Student: The target's only tryptophan sits in the site we are studying. The protein is the IMS import disulfide relay-system CHCH-CHCH-like Cx9C domain-containing protein from Smittium culicis, possibly just one domain of it.

Target: MESILDEVSLNCANQIQDFYQCVETNQTDWKLKCSDLETALSKCSEKYSKKLLLARSKCQTFVNNYETCIKSNQSEPQVCINQLKDLYNCTNDALESDSKKQ

Starting minibinder, 83 residues in four helices: MSREQIERVTRKLLEIALARDGGEPPSEETLEELARILGSMKSDEEFLKAAAVYLILRAYDYDDETKRKLLAIGFEVLRKASQ

Predicted structure:
Amino acid sequence: MESILDEVSLNCANQIQDFYQCVETNQTDWKLKCSDLETALSKCSEKYSKKLLLARSKCQTFVNNYETCIKSNQSEPQVCINQLKDLYNCTNDALESDSKKQ
Amino acid sequence: MSREQIERVTRKLLEIALARDGGEPPSEETLEELARILGSMKSDEEFLKAAAVYLILRAYDYDDETKRKLLAIGFEVLRKASQ
């Protein structure tokens, strides 16, 4: 089974690509020109918002750890890559748990 | 080159965190640079996915406009990295 992250990326791929291309094309006025595409993406992603927010809640400590690290290392924030990877692993595990019974 | 790109992305993630501490959304320049760098990276799939997840989770702290921009960037990176 693919993760929820993969599922959103596949099921909303057209909306994601259309919005991203619109923003790149209209960098100074994209708020006006890309609003319909922004709404379409938001509508597609709303199916997954509850699961994503639950994953963030479960992994809030890792979000906080990463941000604390980069704020403490502002001259070289790239030293905090392991904390960022830990956040990813937590989030992926939380979403996979929701996708199948543990 | 990959190392330099990782540094640039991480500095933009710091900009997002500092702006949030100040009660501000990330600047449009920060978001544009993130999209450009993350879209051009050819290696470090694990880092790309991790950065994308951070953007996706942070998106829900903002109003709909900023949230949609962060979600778009994060999910596009995940989509490309999965191919």
């Amino acid at each position: 089974m693919e993760s929820i992250l993969d599922e959103v990326s596949l099921n909303c791929a057209n909306q994601i690509q259309d919005f991203y291309q619109c923003v790149e094309t209209n960098q100074t006025d994209w708020k006006l020109k890309c609003s319909d595409l922004e709404t379409a993406l938001s509508k597609c992603s709303e199916k997954y918002s509850k699961k994503l927010l639950l994953a963030r809640s479960k992994c809030q400590t890792f979000v906080n750890n990463y941000e604390t690290c980069i704020k403490s290392n502002q001259s070289e924030p790239q030293v905090c890559i392991n904390q960022l990877k830990d956040l990813y692993n937590c989030t992926n595990d939380a979403l996979e748990s929701d996708s199948k019974k543990q | 080159m990959s190392r330099e790109q990782i540094e640039r992305v991480t500095r933009k993630l710091l900009e997002i965190a500092l702006a949030r501490d100040g009660g501000e959304p990330p600047s449009e320049e920060t978001l544009e640079e993130l999209a450009r760098i993350l879209g051009s990276m050819k290696s470090d799939e694990e880092f790309l996915k991790a950065a994308a997840v951070y953007l996706i989770l942070r998106a829900y702290d903002y109003d709909d406009e900023t949230k949609r921009k962060l979600l778009a960037i994060g999910f596009e990176v995940l989509r490309k990295a999965s191919q």

Tutor: Every structure and binding verdict here comes from computation, not experiment. Mutations are always in the binder, and the partners they touch belong to the target. We compare each variant with the baseline, the best design so far.

Student: Are Glu32 to Asn and Lys69 to Arg bad news for binding?

Tutor: No, the prediction is good news. In helix 2, Asn32 meets target Gln27, where the glutamate had no steady partner. In helix 4, Lys69 sat near the like-charged Lys31, whereas arginine rests on Val23. Less repulsion and more packing may both help. This pair enters the baseline.

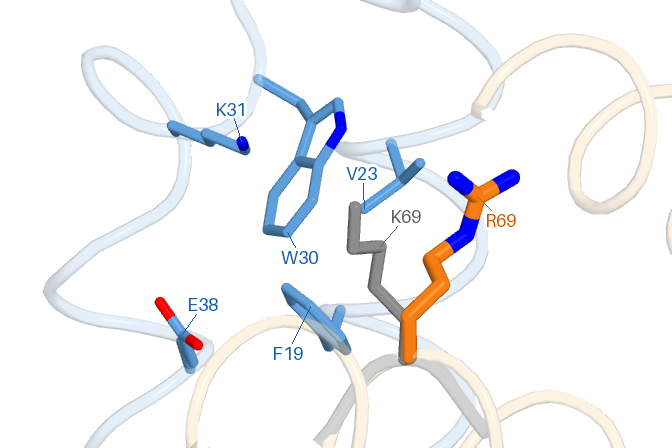
Lys69 to Arg near target Val23, Trp30 and Lys31, with the old side chain gray, the new one orange and target residues blue. These views use one predicted model apiece and draw its polar contacts as dashes; the text counts only contacts that most of the models share.

Student: Is it correct that Leu13 to Gln with Ala72 to Leu outperforms the baseline?

Tutor: Incorrect; it is predicted to underperform. Gln13, in helix 1, still lies against target Tyr66 and adds a hydrogen bond. Leu72 reaches beyond Phe19 to Tyr20 and Leu41. Burying a polar amide or crowding helix 4 could outweigh those gains.

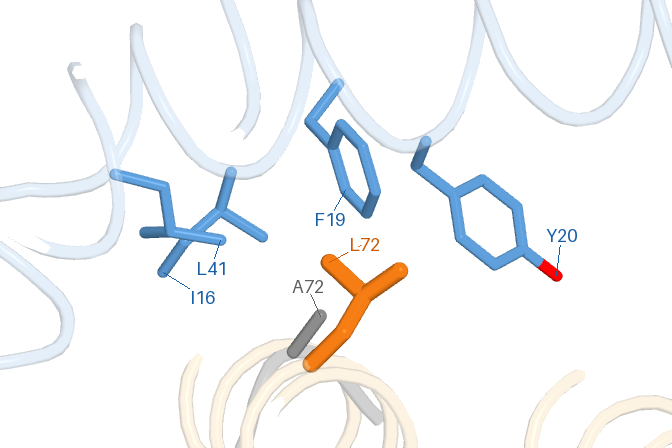
Ala72 to Leu among target Phe19, Tyr20 and Leu41.

Student: Claim: Glu7 to Lys with Arg20 to Lys makes a better binder. Agree or disagree?

Tutor: Disagree; modelled binding is worse. Position 7 touches target Gln78 with either charge, and Lys20 gives up only a faint contact with Glu67. These helix 1 changes explain little, though binder Leu18 and Asp21 also stop packing against Lys71.

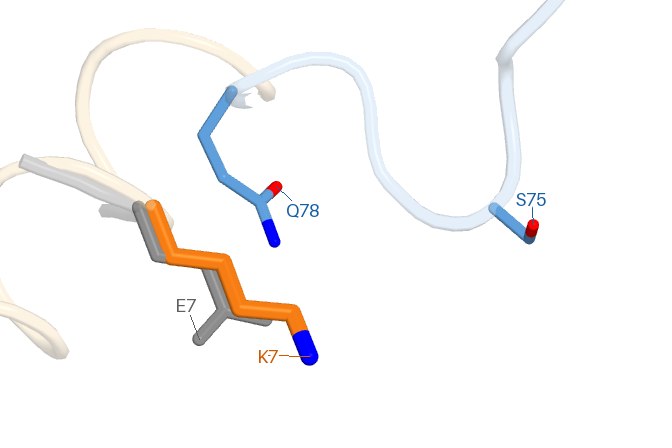
Glu7 to Lys beside target Ser75 and Gln78.

Student: What do Val53 to Gly and Glu76 to Gln do to binding?

Tutor: They are predicted to weaken it. Val53, in helix 3, nestles against target Tyr88 and Thr91, while glycine merely grazes Leu5. Position 76 keeps Tyr20. I suspect the glycine, which removes a nonpolar contact and tends to destabilize helices.

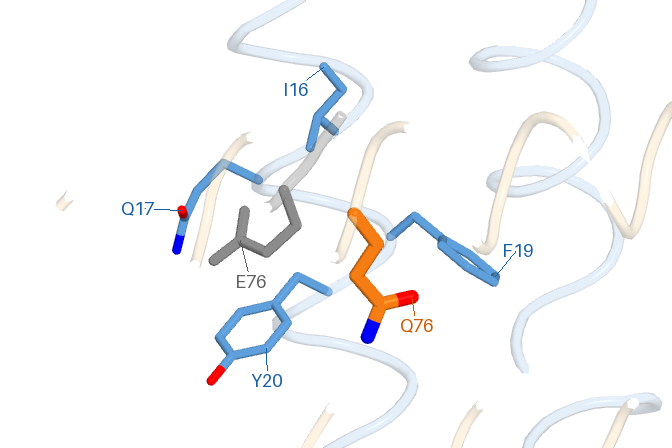
Glu76 to Gln near target Ile16 and Tyr20.

Student: Hypothetically, would Leu18 to Val with Arg69 to Lys make binding worse or better?

Tutor: Worse, by prediction. The shorter Val18 no longer reaches target Lys71, and Lys69 trades Val23 for Trp30. Either lost contact could matter.

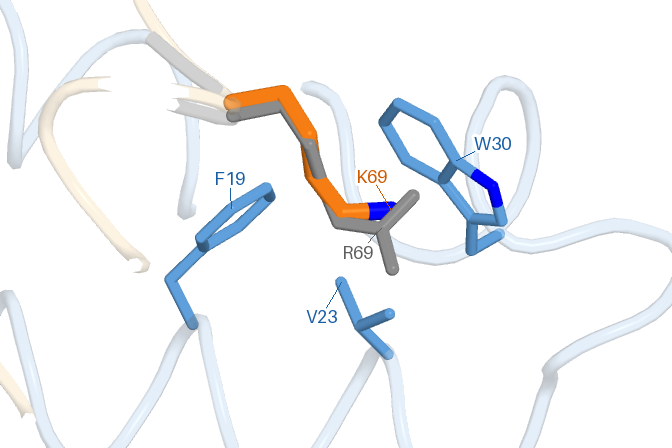
Arg69 to Lys near target Phe19, Val23 and Trp30.

Student: Do Gly39 to Phe and Glu65 to Asp spell trouble?

Tutor: Yes, computed binding declines. Phe39, in helix 2, leans on target Tyr20, which glycine hardly reached. Asp65, in helix 4, retains the salt bridge to Lys31 but loses the packing against it and sits near Glu38. That pairing of negative charges may cost something, as may the ring's bulk.

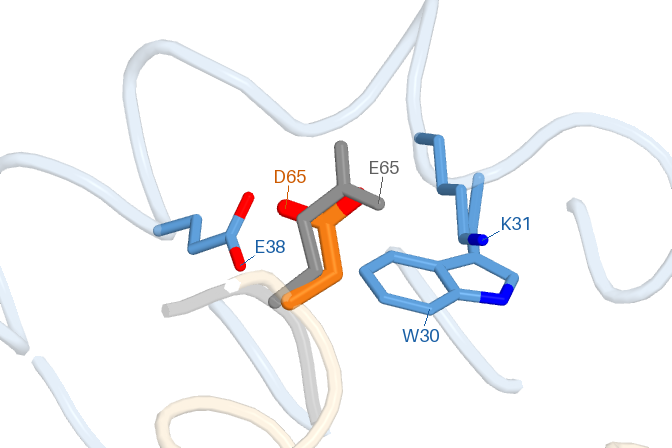
Glu65 to Asp beside target Lys31 and Glu38.

Student: Is it fair to say that Glu7 to Lys with Arg68 to Ala beats the baseline?

Tutor: Yes, it is predicted to do better. Lys7 keeps target Gln78. Arg68, in helix 4, had a salt bridge to Glu38 and a hydrogen bond to Ser42; alanine gives up both and tucks against Phe19 and Glu38. Perhaps a small side chain lets the helix seat better. Both mutations are carried forward.

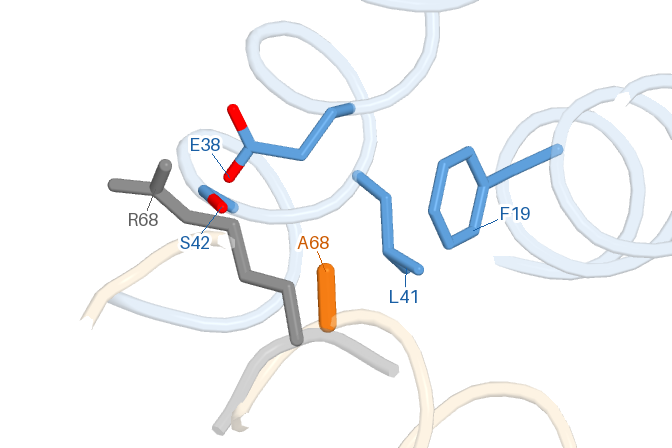
Arg68 to Ala near target Phe19, Glu38 and Ser42.

Student: Claim: Thr10 to Gln with Glu76 to Asn improves on this baseline. Do you agree?

Tutor: I disagree; the predictions are about equal. Thr10, in helix 1, hydrogen-bonds to the backbone of target Gln78, while glutamine bonds to Tyr66 and the Pro77 backbone. Asn76 stays on Tyr20. One polar arrangement seems to replace another, and the baseline stands.

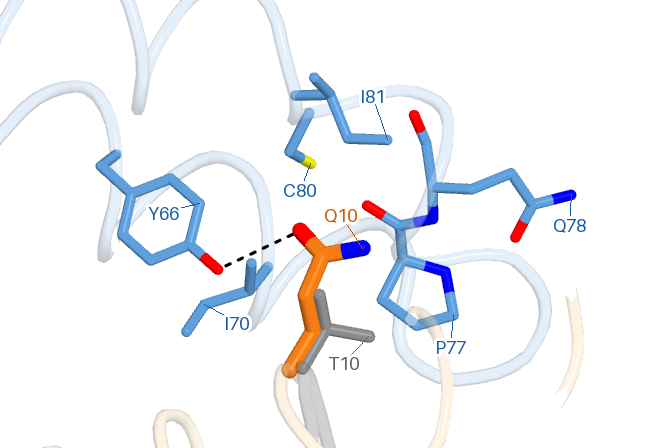
Thr10 to Gln near target Tyr66, Pro77 and Gln78.

Student: What is the effect of Leu57 to Thr with Ala72 to Val?

Tutor: Modelled binding weakens. Thr57, in helix 3, keeps its backbone hydrogen bond and packing with target Arg56 but loses Thr91. Val72 adds Ile16 and Tyr20 to its Phe19 contact. Both variants that enlarge Ala72 fare worse, suggesting limited room, though each carries another mutation.

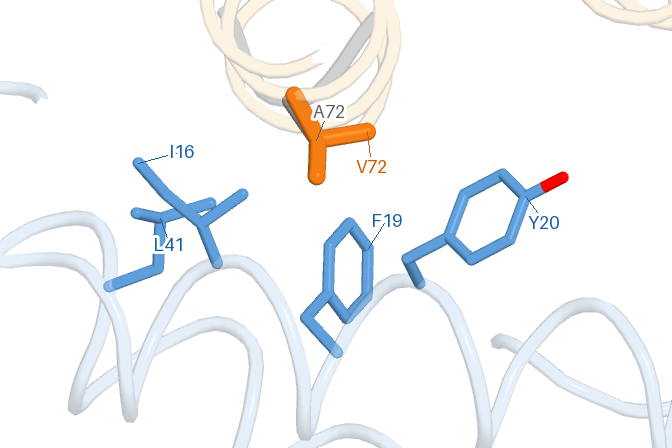
Ala72 to Val among target Ile16, Phe19 and Tyr20.

Student: Suppose we combine Ala51 to Ile and Phe75 to Met. Better or worse?

Tutor: Worse, the model says. Ile51 firms up a marginal contact with target Leu84, but binder Glu46, also in helix 3, loses its salt bridge to Lys85. Phe75, in helix 4, spans Leu5, Val8 and Ile16, and methionine misses Leu5. A broad ring may cover that greasy patch better.

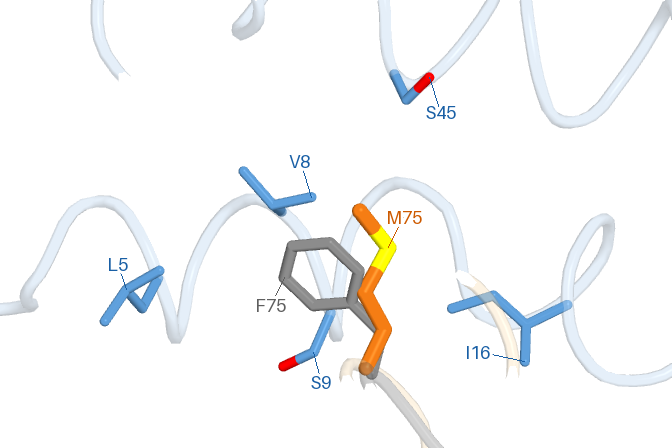
Phe75 to Met facing target Leu5, Val8 and Ile16.

Student: Is Tyr60 to Asp with Arg69 to Lys bad news?

Tutor: Yes, predicted binding is far worse. Tyr60, in helix 3, lies across target Ser49, Leu52 and Leu53, whereas aspartate only brushes Leu53 and Arg56. Lys69 keeps the arginine's current partners, Phe19, Val23 and Trp30. The likelier cause is swapping a ring for a short, charged group beside leucines.

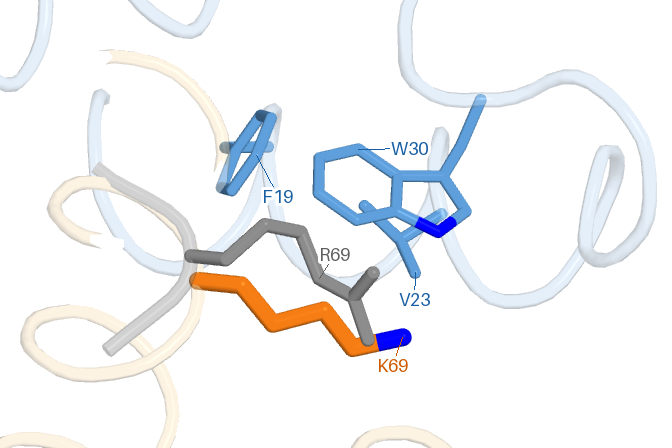
Arg69 to Lys against target Phe19, Val23 and Trp30.

Student: Am I correct that Ile56 to Tyr with Ala68 to Phe outperforms the baseline?

Tutor: No, it falls far short in the prediction. Tyr56, in helix 3, leaves target Leu52 for Leu5. Phe68 loses Phe19 and meets Leu41 and Ser42 alongside Glu38. Binder Arg69 also slips off Phe19, and Tyr54 off Leu84, so the added bulk may displace neighbors.

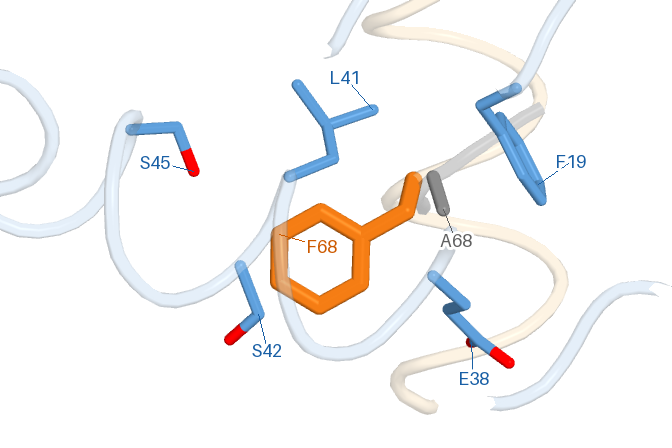
Ala68 to Phe near target Glu38, Leu41 and Ser42.

Student: Claim: Lys7 to Met with Glu65 to Tyr binds better. Your verdict?

Tutor: I disagree; it is expected to bind worse. Met7 still touches target Gln78. Tyr65 keeps Trp30 and Lys31 and adds Glu38, but cannot form the salt bridge to Lys31. Binder Arg69 also loses Phe19 and Trp30. Extra surface apparently does not repay those losses.

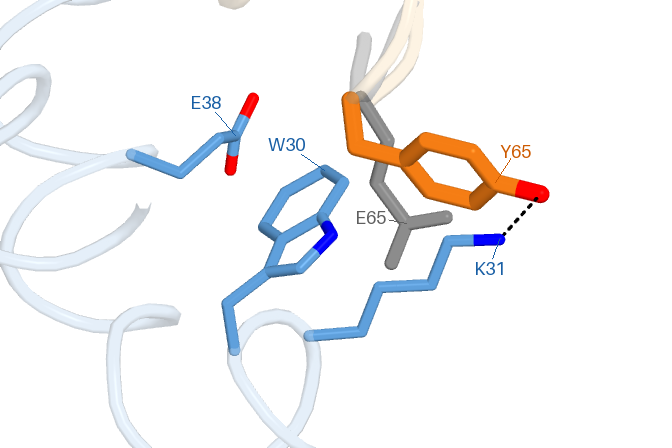
Glu65 to Tyr beside target Trp30, Lys31 and Glu38.

Student: What happens with Ile56 to Tyr and Phe75 to Ile?

Tutor: Computed binding weakens greatly. Tyr56 now touches target Leu5 and Val8 as well as Leu52, while Ile75 surrenders Leu5 and Val8, keeping only Ile16. The tyrosine seems a poor substitute for the lost ring. It appears in two large declines, though never alone.

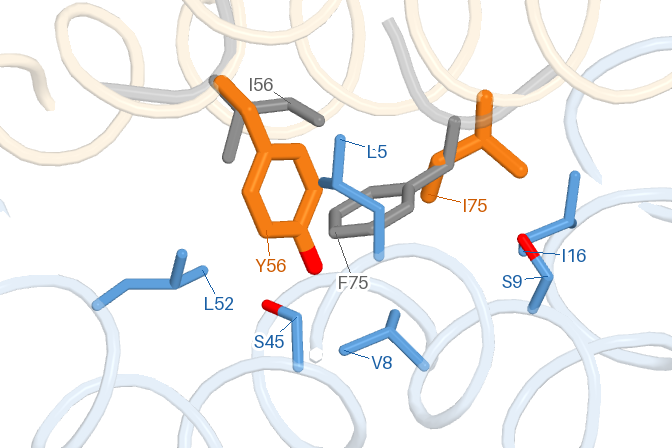
Phe75 to Ile and Ile56 to Tyr around target Leu5, Val8, Ile16 and Leu52.

Student: Would Lys7 to Glu with Glu28 to Asp make things worse or better?

Tutor: Neither, by prediction, so the baseline stays. Glu7 keeps target Gln78. Asp28, in helix 2, stops packing against Trp30 but preserves the hydrogen bond. Charge at position 7 seems to matter little, which hints that Ala68 drove the earlier gain.

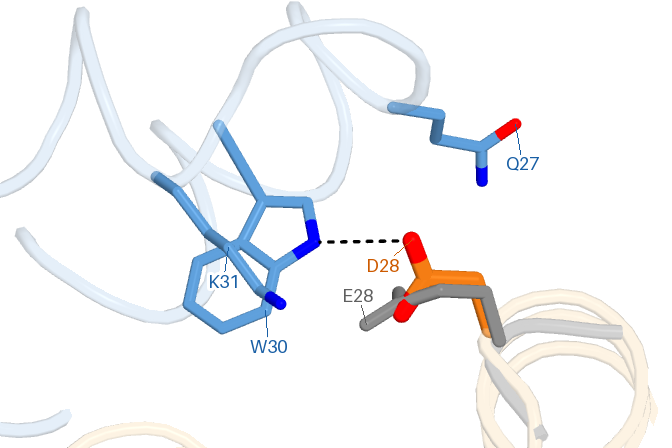
Glu28 to Asp beside target Trp30.

Student: Is Arg58 to Leu with Glu76 to Gln bad for binding?

Tutor: It is neither good nor bad in the model, and we keep the baseline. Arg58, in helix 3, forms a salt bridge with target Glu67 but sits near the positive Arg56. Leucine sheds both attraction and repulsion, which may cancel. Gln76 remains on Tyr20.

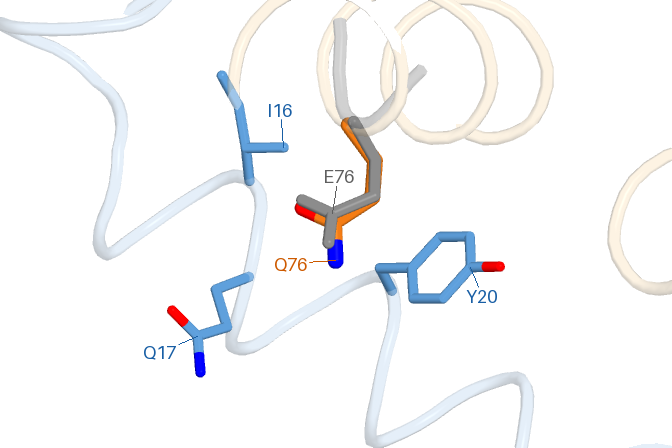
Glu76 to Gln near target Gln17 and Tyr20.

Student: Is it correct that Arg58 to Val with Ala68 to Arg outdoes the baseline?

Tutor: Incorrect; its predicted binding is worse. Val58 loses the salt bridge and just skims target Val63 and Glu67. Arg68 exchanges Phe19 and Glu38 for Ser42, without recovering its old salt bridge. Since the Leu58 variant held steady, I lean toward the long arginine as the cause, though valine could contribute.

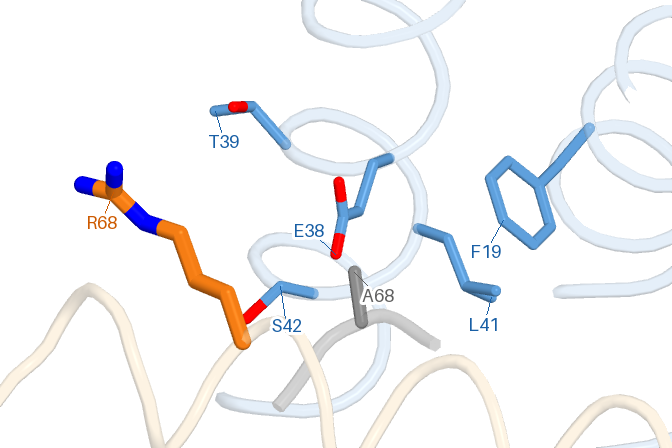
Ala68 to Arg near target Phe19, Glu38 and Ser42.

Student: Which design comes out best overall?

Tutor: The one carrying Glu7 to Lys, Glu32 to Asn, Arg68 to Ala and Lys69 to Arg. Its modelled interface is confident, and it is predicted to bind far better than the start.

Final sequence: MSREQIKRVTRKLLEIALARDGGEPPSEETLNELARILGSMKSDEEFLKAAAVYLILRAYDYDDETKARLLAIGFEVLRKASQ

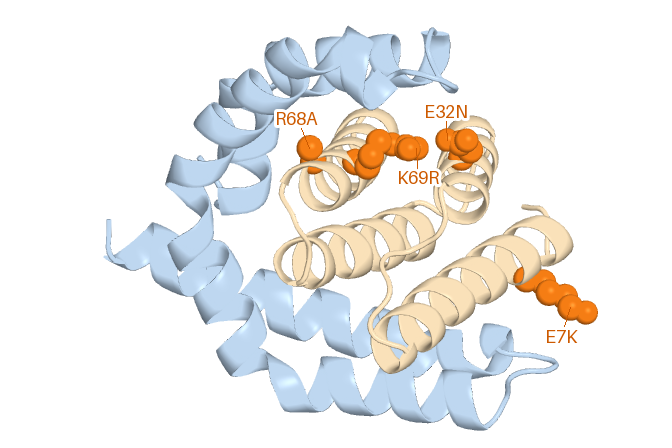
The whole final complex, with the target pale blue, the binder pale orange and side chains that differ from the start as orange spheres.

Student: So what does this target want from a binder?

Tutor: The predictions favor well-fitted nonpolar contacts, with the caution that the mutations all came in pairs. Keep aromatic rings at binder position 60, over target Leu52 and Leu53, and at 75, over Leu5, Val8 and Ile16. Keep the aliphatic Val53, Ile56 and Leu57 along helix 3. Binder Leu14, Phe47 and Tyr54 also make contacts, but are untested.

Around target Phe19 and Trp30, the models favor small alanines at binder positions 68 and 72, arginine at 69, and glutamate at 65 to pair with Lys31. Positions 7, 10, 28, 58 and 76 appear more forgiving. Avoid bulk at 56, 68 and 72, glycine at 53 and a short acid at 60. Added contacts alone often fail to improve the prediction.